Substitutions in a nanobody against dihydroneopterin aldolase

The nanobody covered a mostly helical surface of bacterial 7,8-dihydroneopterin aldolase, where acidic and basic side chains lay among alanines and a short loop. All structures and outcomes here were computed, and none was checked by experiment.

Target sequence: MTQTDISKLDRIVIRDLLVRGVVGVNAEERLNRQDILINVTLWVDLRPASASDDIADTANYRTITKALIAHVEDAAPRLVERLALDLVRLCFEKEARVQAVELTVEKPGALRFARSVGVTLYRERKELLTW

Starting nanobody: DVQLQASGGGSVQAGGSLRLSCVASQNISSMFSVGWYRQVPGSQRERVALITSVRINYAGSVEGRFTISRDNAKNSIYLQMNNLKPEDSAVYYCRARDFDIYWGQGTQVTVSS

In silico complex, binder last:
């Protein structure tokens, strides 16, 4: 099996996906939805789709986006780290062509004097069972 | 267009058990999530347990006492409720979600001291 060279893959970007959900440990955060800002980069070989002009040959970012929105709205995790990991797993699960994911979850306005606080995860499909 | 039928509610004494069932009118294996919510009069529905493709999520107040499961062959979702407490008394609703949210009719659970 040939090891995939991520540096030679193309990228699909989902930028500034804004969803309201529950995340956090304090009492106010547990009871109230807040804005959650998500940025995703998906590493995918886009050459087949570019040649065929066929949606079956690419990663369906619409399906991924729908799954991310539903999870943010429903999951109510305590930590942004757990939310981010769940969202990364959803990206891999919804599209087999995706070989790597970088995903940022931010809570805008959650800290005094900061525009946002959040986490960025980078994960590769070949490591899926270890994380 | 997905219909959900919840059943299995009833009255029990504290410490008792109940098992709720929910049957869907069509295949639910592709749903983003399936689960159970509950509502006390005057309050909003709250999540009790939710199955997604990546996690099973429980409300903190029921963790360790309730177990959600699904049977895709029967298009069914179950909630096993053990060690019931009076504060678990509510109307329980099953829920399935893709882009749309589908709610079942509620089933009453009443736990007496």
């Amino acid at each position: 099996m040939t090891q995939t060279d991520i540096s030679k893959l193309d990228r699909i970007v989902i930028r500034d996906l804004l969803v309201r959900g529950v995340v956090g440990v304090n009492a106010e955060e547990r009871l109230n939805r807040q804005d959650i800002l998500i940025n995703v980069t998906l590493w995918v070989d886009l050459r087949p789709a570019s040649a065929s002009d066929d949606i079956a040959d690419t990663a369906n970012y619409r399906t991924i986006t729908k799954a991310l929105i539903a999870h943010v709205e429903d999951a109510a995790p305590r930590l942004v780290e757990r939310l981010a990991l769940d969202l990364v797993r959803l990206c891999f699960e919804k599209e087999a062509r995706v070989q790597a994911v970088e995903l940022t979850v931010e809570k805008p306005g959650a800290l005094r004097f900061a525009r946002s606080v959040g986490v960025t995860l980078y994960r590769e499909r070949k490591e899926l069972l270890t994380w | 267009d997905v219909q959900l039928q919840a059943s299995g509610g009833g009255s029990v004494q504290a410490g008792g058990s109940l098992r709720l069932s929910c049957v869907a009118s069509q295949n639910i294996s592709s749903m983003f999530s399936v689960g159970w919510y509950r509502q006390v009069p005057g309050s909003q529905r709250e999540r009790v347990a939710l199955i997604t493709s990546v996690r099973i999520n429980y409300a903190g107040s029921v963790e360790g006492r309730f177990t959600i499961s699904r049977d895709n062959a029967k298009n069914s979702i179950y909630l096993q409720m053990n060690n019931l407490k009076p504060e678990d008394s509510a109307v329980y609703y099953c829920r399935a979600r893709d882009f749309d949210i589908y709610w079942g009719q509620g089933t009453q659970v009443t736990v007496s001291s």

Residues were numbered sequentially along each chain, without an antibody numbering scheme. Each step altered the parent sequence, meaning the best nanobody so far.

The first step changed Leu50 to Gly in CDR2, where leucine rested against the target's Asp74. The substitution was predicted to be neutral, and the parent sequence stayed. Glycine made no lasting contact, but new interactions elsewhere, including a hydrogen bond from the binder's Thr52 to the target's His71, may have compensated.

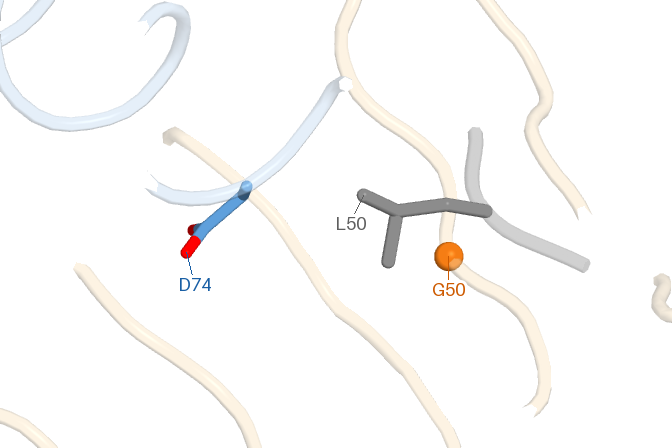
Leu50 to Gly beside Asp74, with the old side chain gray, the new residue orange and target residues blue. The close-ups each come from a single predicted structure, whose polar contacts are dashed; the text follows the consensus of the predictions, so the two can differ.

Next came Ser33 to Thr in CDR1, where serine hydrogen-bonded to the target's Asp74. Predicted affinity increased, and threonine was kept. It preserved that bond while packing against the target's Ala70 and Asp74, so its extra methyl group probably improved the fit without sacrificing the hydroxyl.

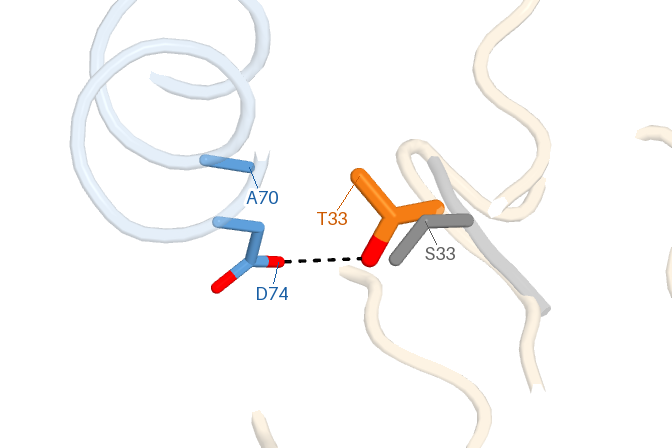
Ser33 to Thr beside the target's Ala70 and Asp74.

Step three combined Arg55 to Leu in CDR2 with Arg97 to Pro in CDR3. Arg55 formed a salt bridge with the target's Asp86, close to its positively charged Arg82 and Arg89, while Arg97 paired with the target's Glu73 and Asp74. The variant came out far behind in the prediction and was dropped. It could not be placed reliably on the target. Lost salt bridges or proline's backbone constraint could have been responsible.

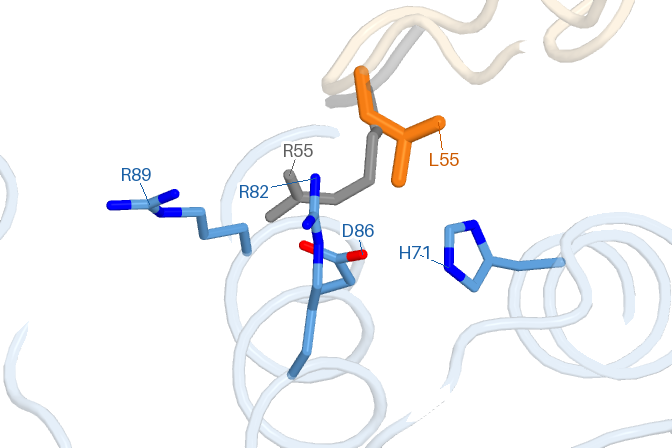
Arg55 to Leu, overlaid on the earlier design's pose, near the target's Arg82, Asp86 and Arg89.

Asn57 to Phe replaced a CDR2 residue that hydrogen-bonded to the backbone of the target's Ala75. This design was predicted to bind better and became the parent sequence. The ring lay against the target's His71, Ala75 and Pro77, suggesting that broad packing suited this junction of helix and loop better than a polar link.

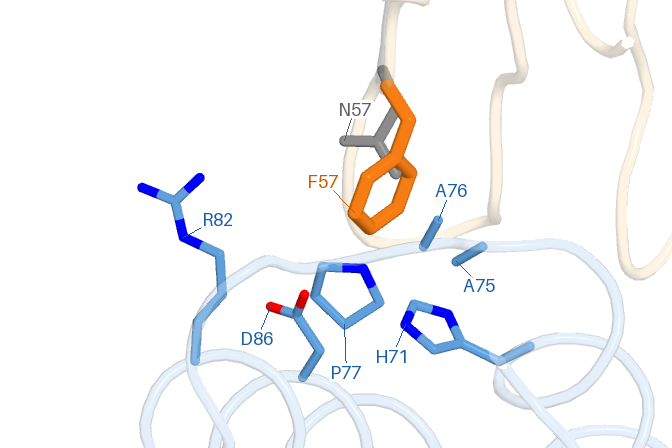
Asn57 to Phe beside the target's His71, Ala75 and Pro77.

Step five made two CDR1 substitutions, Ser30 to Asn and Phe32 to Asp. Serine only grazed the target's Lys94, while phenylalanine lay across its Thr63, Lys66, Ala67, Ala70 and Lys94. The pair was predicted to stabilize the complex, and both were carried forward. Asp32 formed salt bridges with the lysines and still touched the alanines, whereas Asn30 had no steady partner. Charge pairing was the likely reason, though neither substitution was tested alone here.

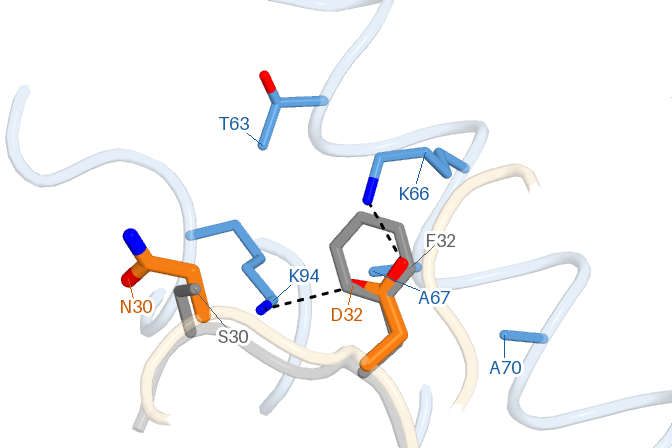
Phe32 to Asp and Ser30 to Asn, with the target's Lys66, Ala67, Ala70 and Lys94.

In CDR3, Phe99 to Leu replaced a ring that leaned on the target's Lys66. Predicted affinity stayed about level, so phenylalanine remained. Leucine touched the same lysine, suggesting that this contact did not require an aromatic ring.

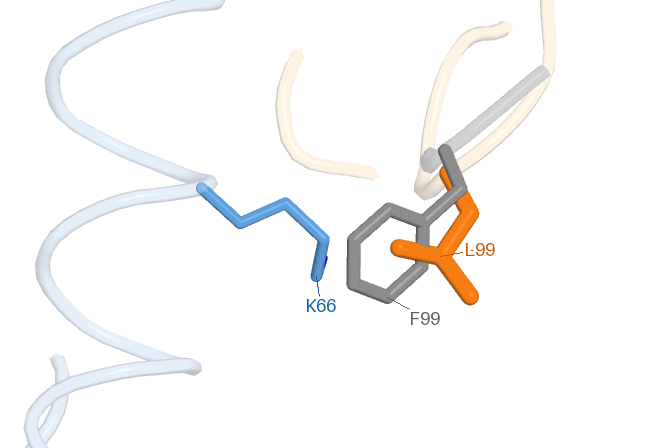
Phe99 to Leu beside the target's Lys66.

Step seven paired two reversions, Asp32 to Phe and Phe57 to Asn. Aspartate had bridged the target's Lys66 and Lys94, and the ring had covered its His71, Ala75 and Pro77. The design was predicted to bind worse and was set aside. Both positions resumed their earlier contacts, and the lost charge pairing, ring packing or both probably explained the decline.

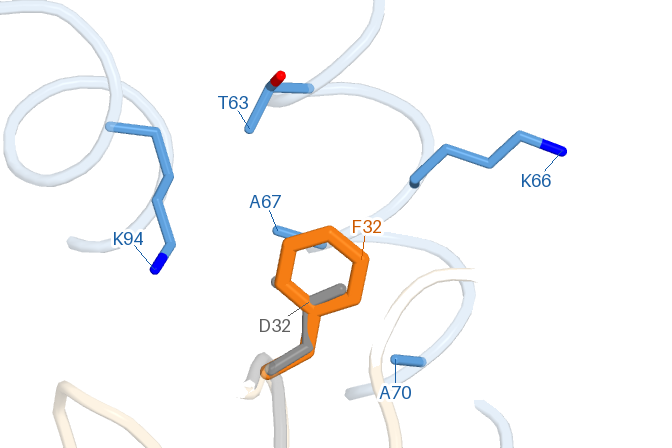
Asp32 to Phe near the target's Thr63, Lys66 and Lys94.

Thr33 to Arg was then tried with Arg55 to Lys. Threonine sat against the target's Ala70 and Asp74, and Arg55 paired with its Asp86. Predicted affinity decreased sharply, and neither was kept. No dependable binding arrangement emerged. Arginine may have been too bulky for position 33, but its effect could not be separated from the lysine's.

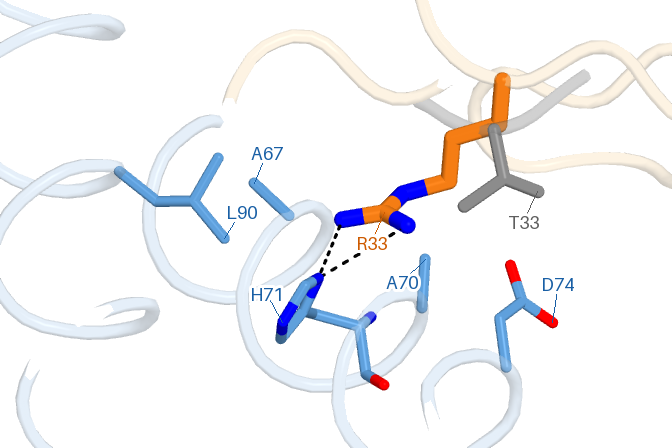
Thr33 to Arg near the target's Ala70, His71 and Asp74.

Step nine joined Arg55 to Leu with Phe99 to Ser, replacing residues that contacted the target's Asp86 and Lys66, respectively. The combination was predicted to be strongly deleterious and was discarded. Both new side chains only brushed the target. Leucine could offer Asp86 no polar partner, and serine was probably too small to pack well against Lys66.

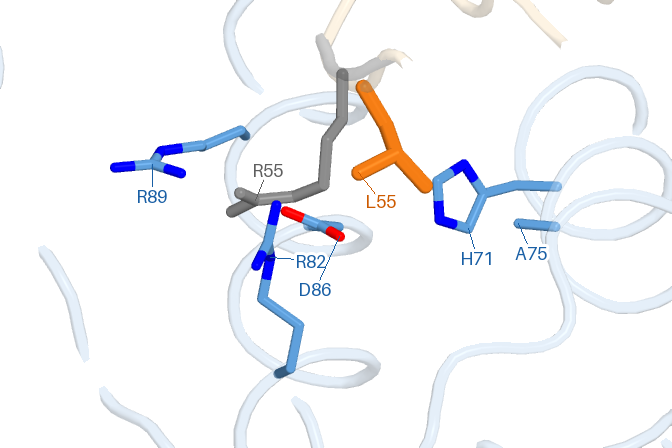
Arg55 to Leu near the target's His71, Arg82 and Asp86.

Val54 to Tyr altered a CDR2 residue lying against the target's Asp86, Arg89 and Leu90. It came out far behind in the prediction, so valine stayed. Tyrosine added hydrogen bonding to the target's Asp86 and reached its Glu93, but the binder's Thr52 and Ser53 lost their bonds to the target's His71 and Lys94. The larger ring may have pushed the surrounding loop out of position.

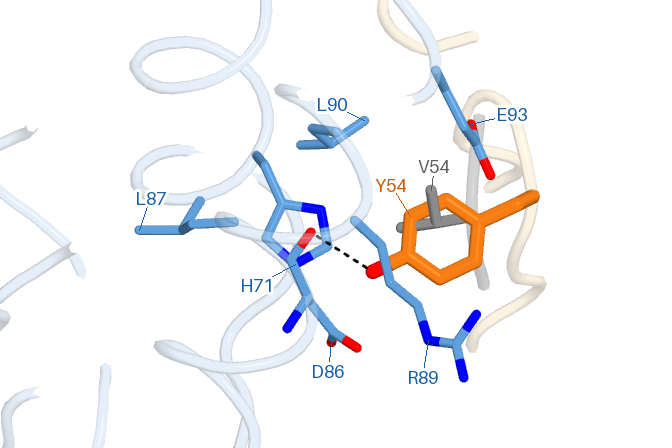
Val54 to Tyr beside the target's Asp86, Arg89, Leu90 and Glu93.

Step eleven combined Thr33 to Ser, at the target's Ala70 and Asp74, with Phe99 to Leu, at its Lys66. The variant was predicted to bind much worse and was rejected. Leucine kept the lysine contact, while serine retained the hydrogen bond but lost the packing. Because Leu99 alone had made little difference in this parent sequence, the missing methyl group was the likelier cause.

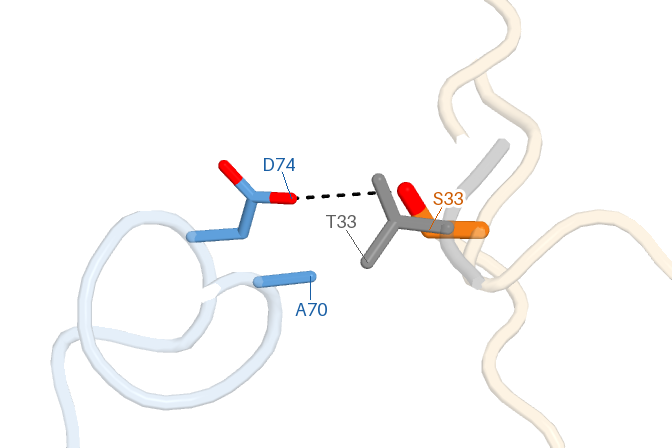
Thr33 to Ser beside the target's Ala70 and Asp74.

Asp32 to Trp replaced the binder's partner for the target's Lys66 and Lys94. It was predicted to destabilize the complex greatly, and aspartate was retained. Tryptophan lay against the target's Lys66, Ala67 and Ala70, but its bulk apparently could not make up for the salt bridges.

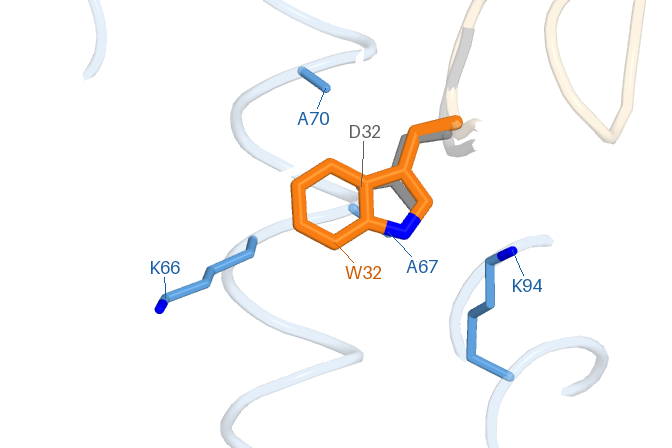
Asp32 to Trp near the target's Lys66, Ala67, Ala70 and Lys94.

Step thirteen combined Arg55 to Ser with Phe99 to Tyr. Arginine still paired with the target's Asp86 near its Arg82 and Arg89, and phenylalanine touched its Lys66. This design came out ahead in the prediction and became the parent sequence. Ser55 hydrogen-bonded to the target's Arg82 and Asp86, while Tyr99 kept the lysine contact. Serine may have relieved charge repulsion while preserving a polar link that leucine could not supply, although tyrosine could also have contributed.

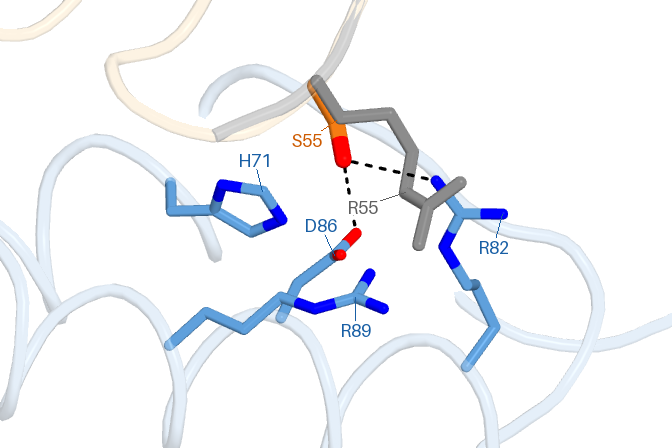
Arg55 to Ser near the target's Arg82, Asp86 and Arg89.

Asp32 to Gly revisited the residue between the target's Lys66 and Lys94. A large decrease in predicted affinity left the parent sequence unchanged. Glycine barely reached the target's Ala70 and formed no salt bridges, again pointing to the value of a negative charge here.

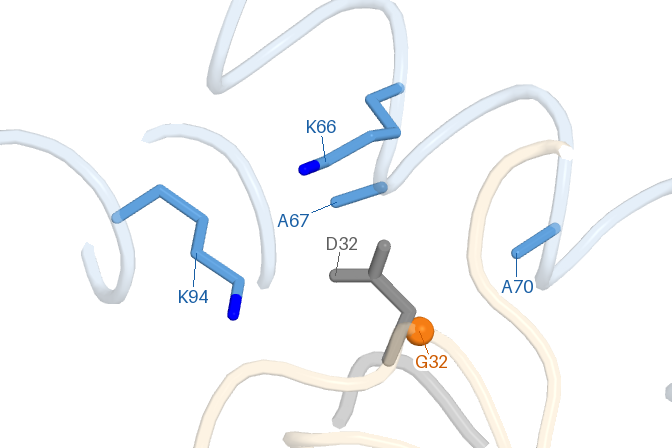
Asp32 to Gly near the target's Lys66, Ala70 and Lys94.

Thr52 to Ile changed a CDR2 residue that both touched and hydrogen-bonded to the target's His71. The substitution was predicted to be highly deleterious and was dropped. Isoleucine packed against the target's His71 and Ala75 without the bond, and the neighboring Ser53 switched from the target's Lys94 to its Glu93. Threonine's hydroxyl probably helped seat the loop.

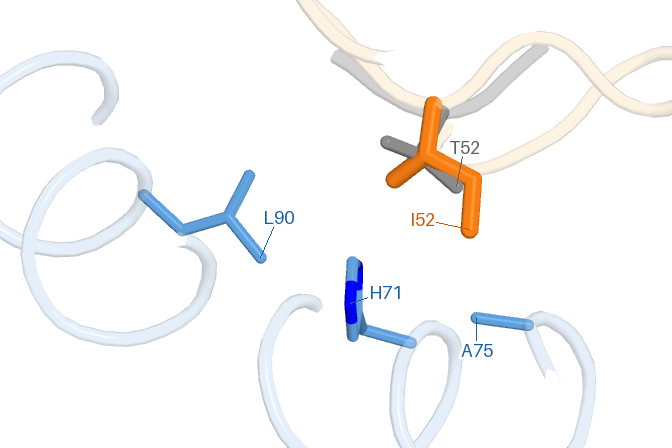
Thr52 to Ile near the target's His71, Ala75 and Leu90.

Arg97 to Ile replaced the CDR3 residue that lay over the target's Ala70 and formed salt bridges with its Glu73 and Asp74. The variant was predicted to bind far worse and was not kept. Its position on the target was too uncertain to assign contacts, but as with proline earlier, removing a positive charge from this acidic patch was a plausible cause.

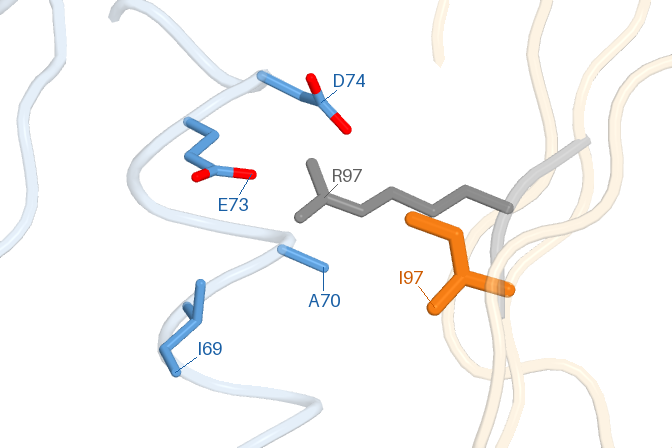
Arg97 to Ile near the target's Ala70, Glu73 and Asp74.

The best design came from step thirteen and carried Asn30, Asp32, Thr33, Ser55, Phe57 and Tyr99. It was predicted to bind far better than the starting nanobody, with a confidently modelled interface.

Final nanobody: DVQLQASGGGSVQAGGSLRLSCVASQNISNMDTVGWYRQVPGSQRERVALITSVSIFYAGSVEGRFTISRDNAKNSIYLQMNNLKPEDSAVYYCRARDYDIYWGQGTQVTVSS

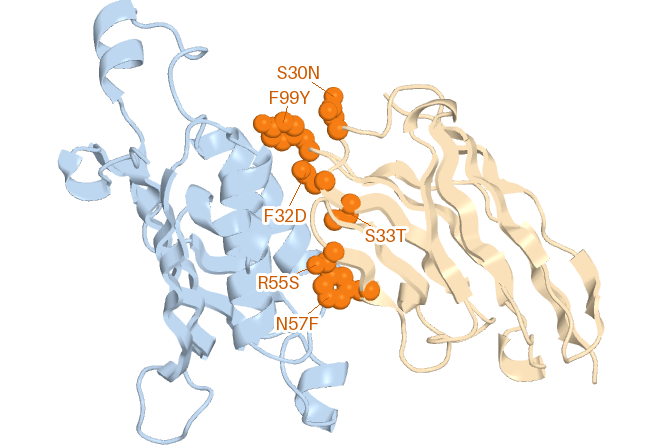
The final complex, with the target pale blue, the binder pale orange and side chains that differ from the start as orange spheres.

Overall, the predictions favored complementary charges: Asp32 between the target's Lys66 and Lys94, and Arg97 at its Glu73 and Asp74. The binder's Arg95, never varied, also paired with Asp74. They favored small hydroxyl side chains, with Thr33 at the target's Asp74, Thr52 at its His71 and, less certainly, Ser55 at its Arg82 and Asp86. For packing, they favored an aromatic ring at binder position 57, compact valine at 54 and a sizeable side chain at 99. Designs fared poorly when they removed the charge at 32 or 97, replaced either threonine, put a large ring at 54 or included leucine at 55 alongside another substitution.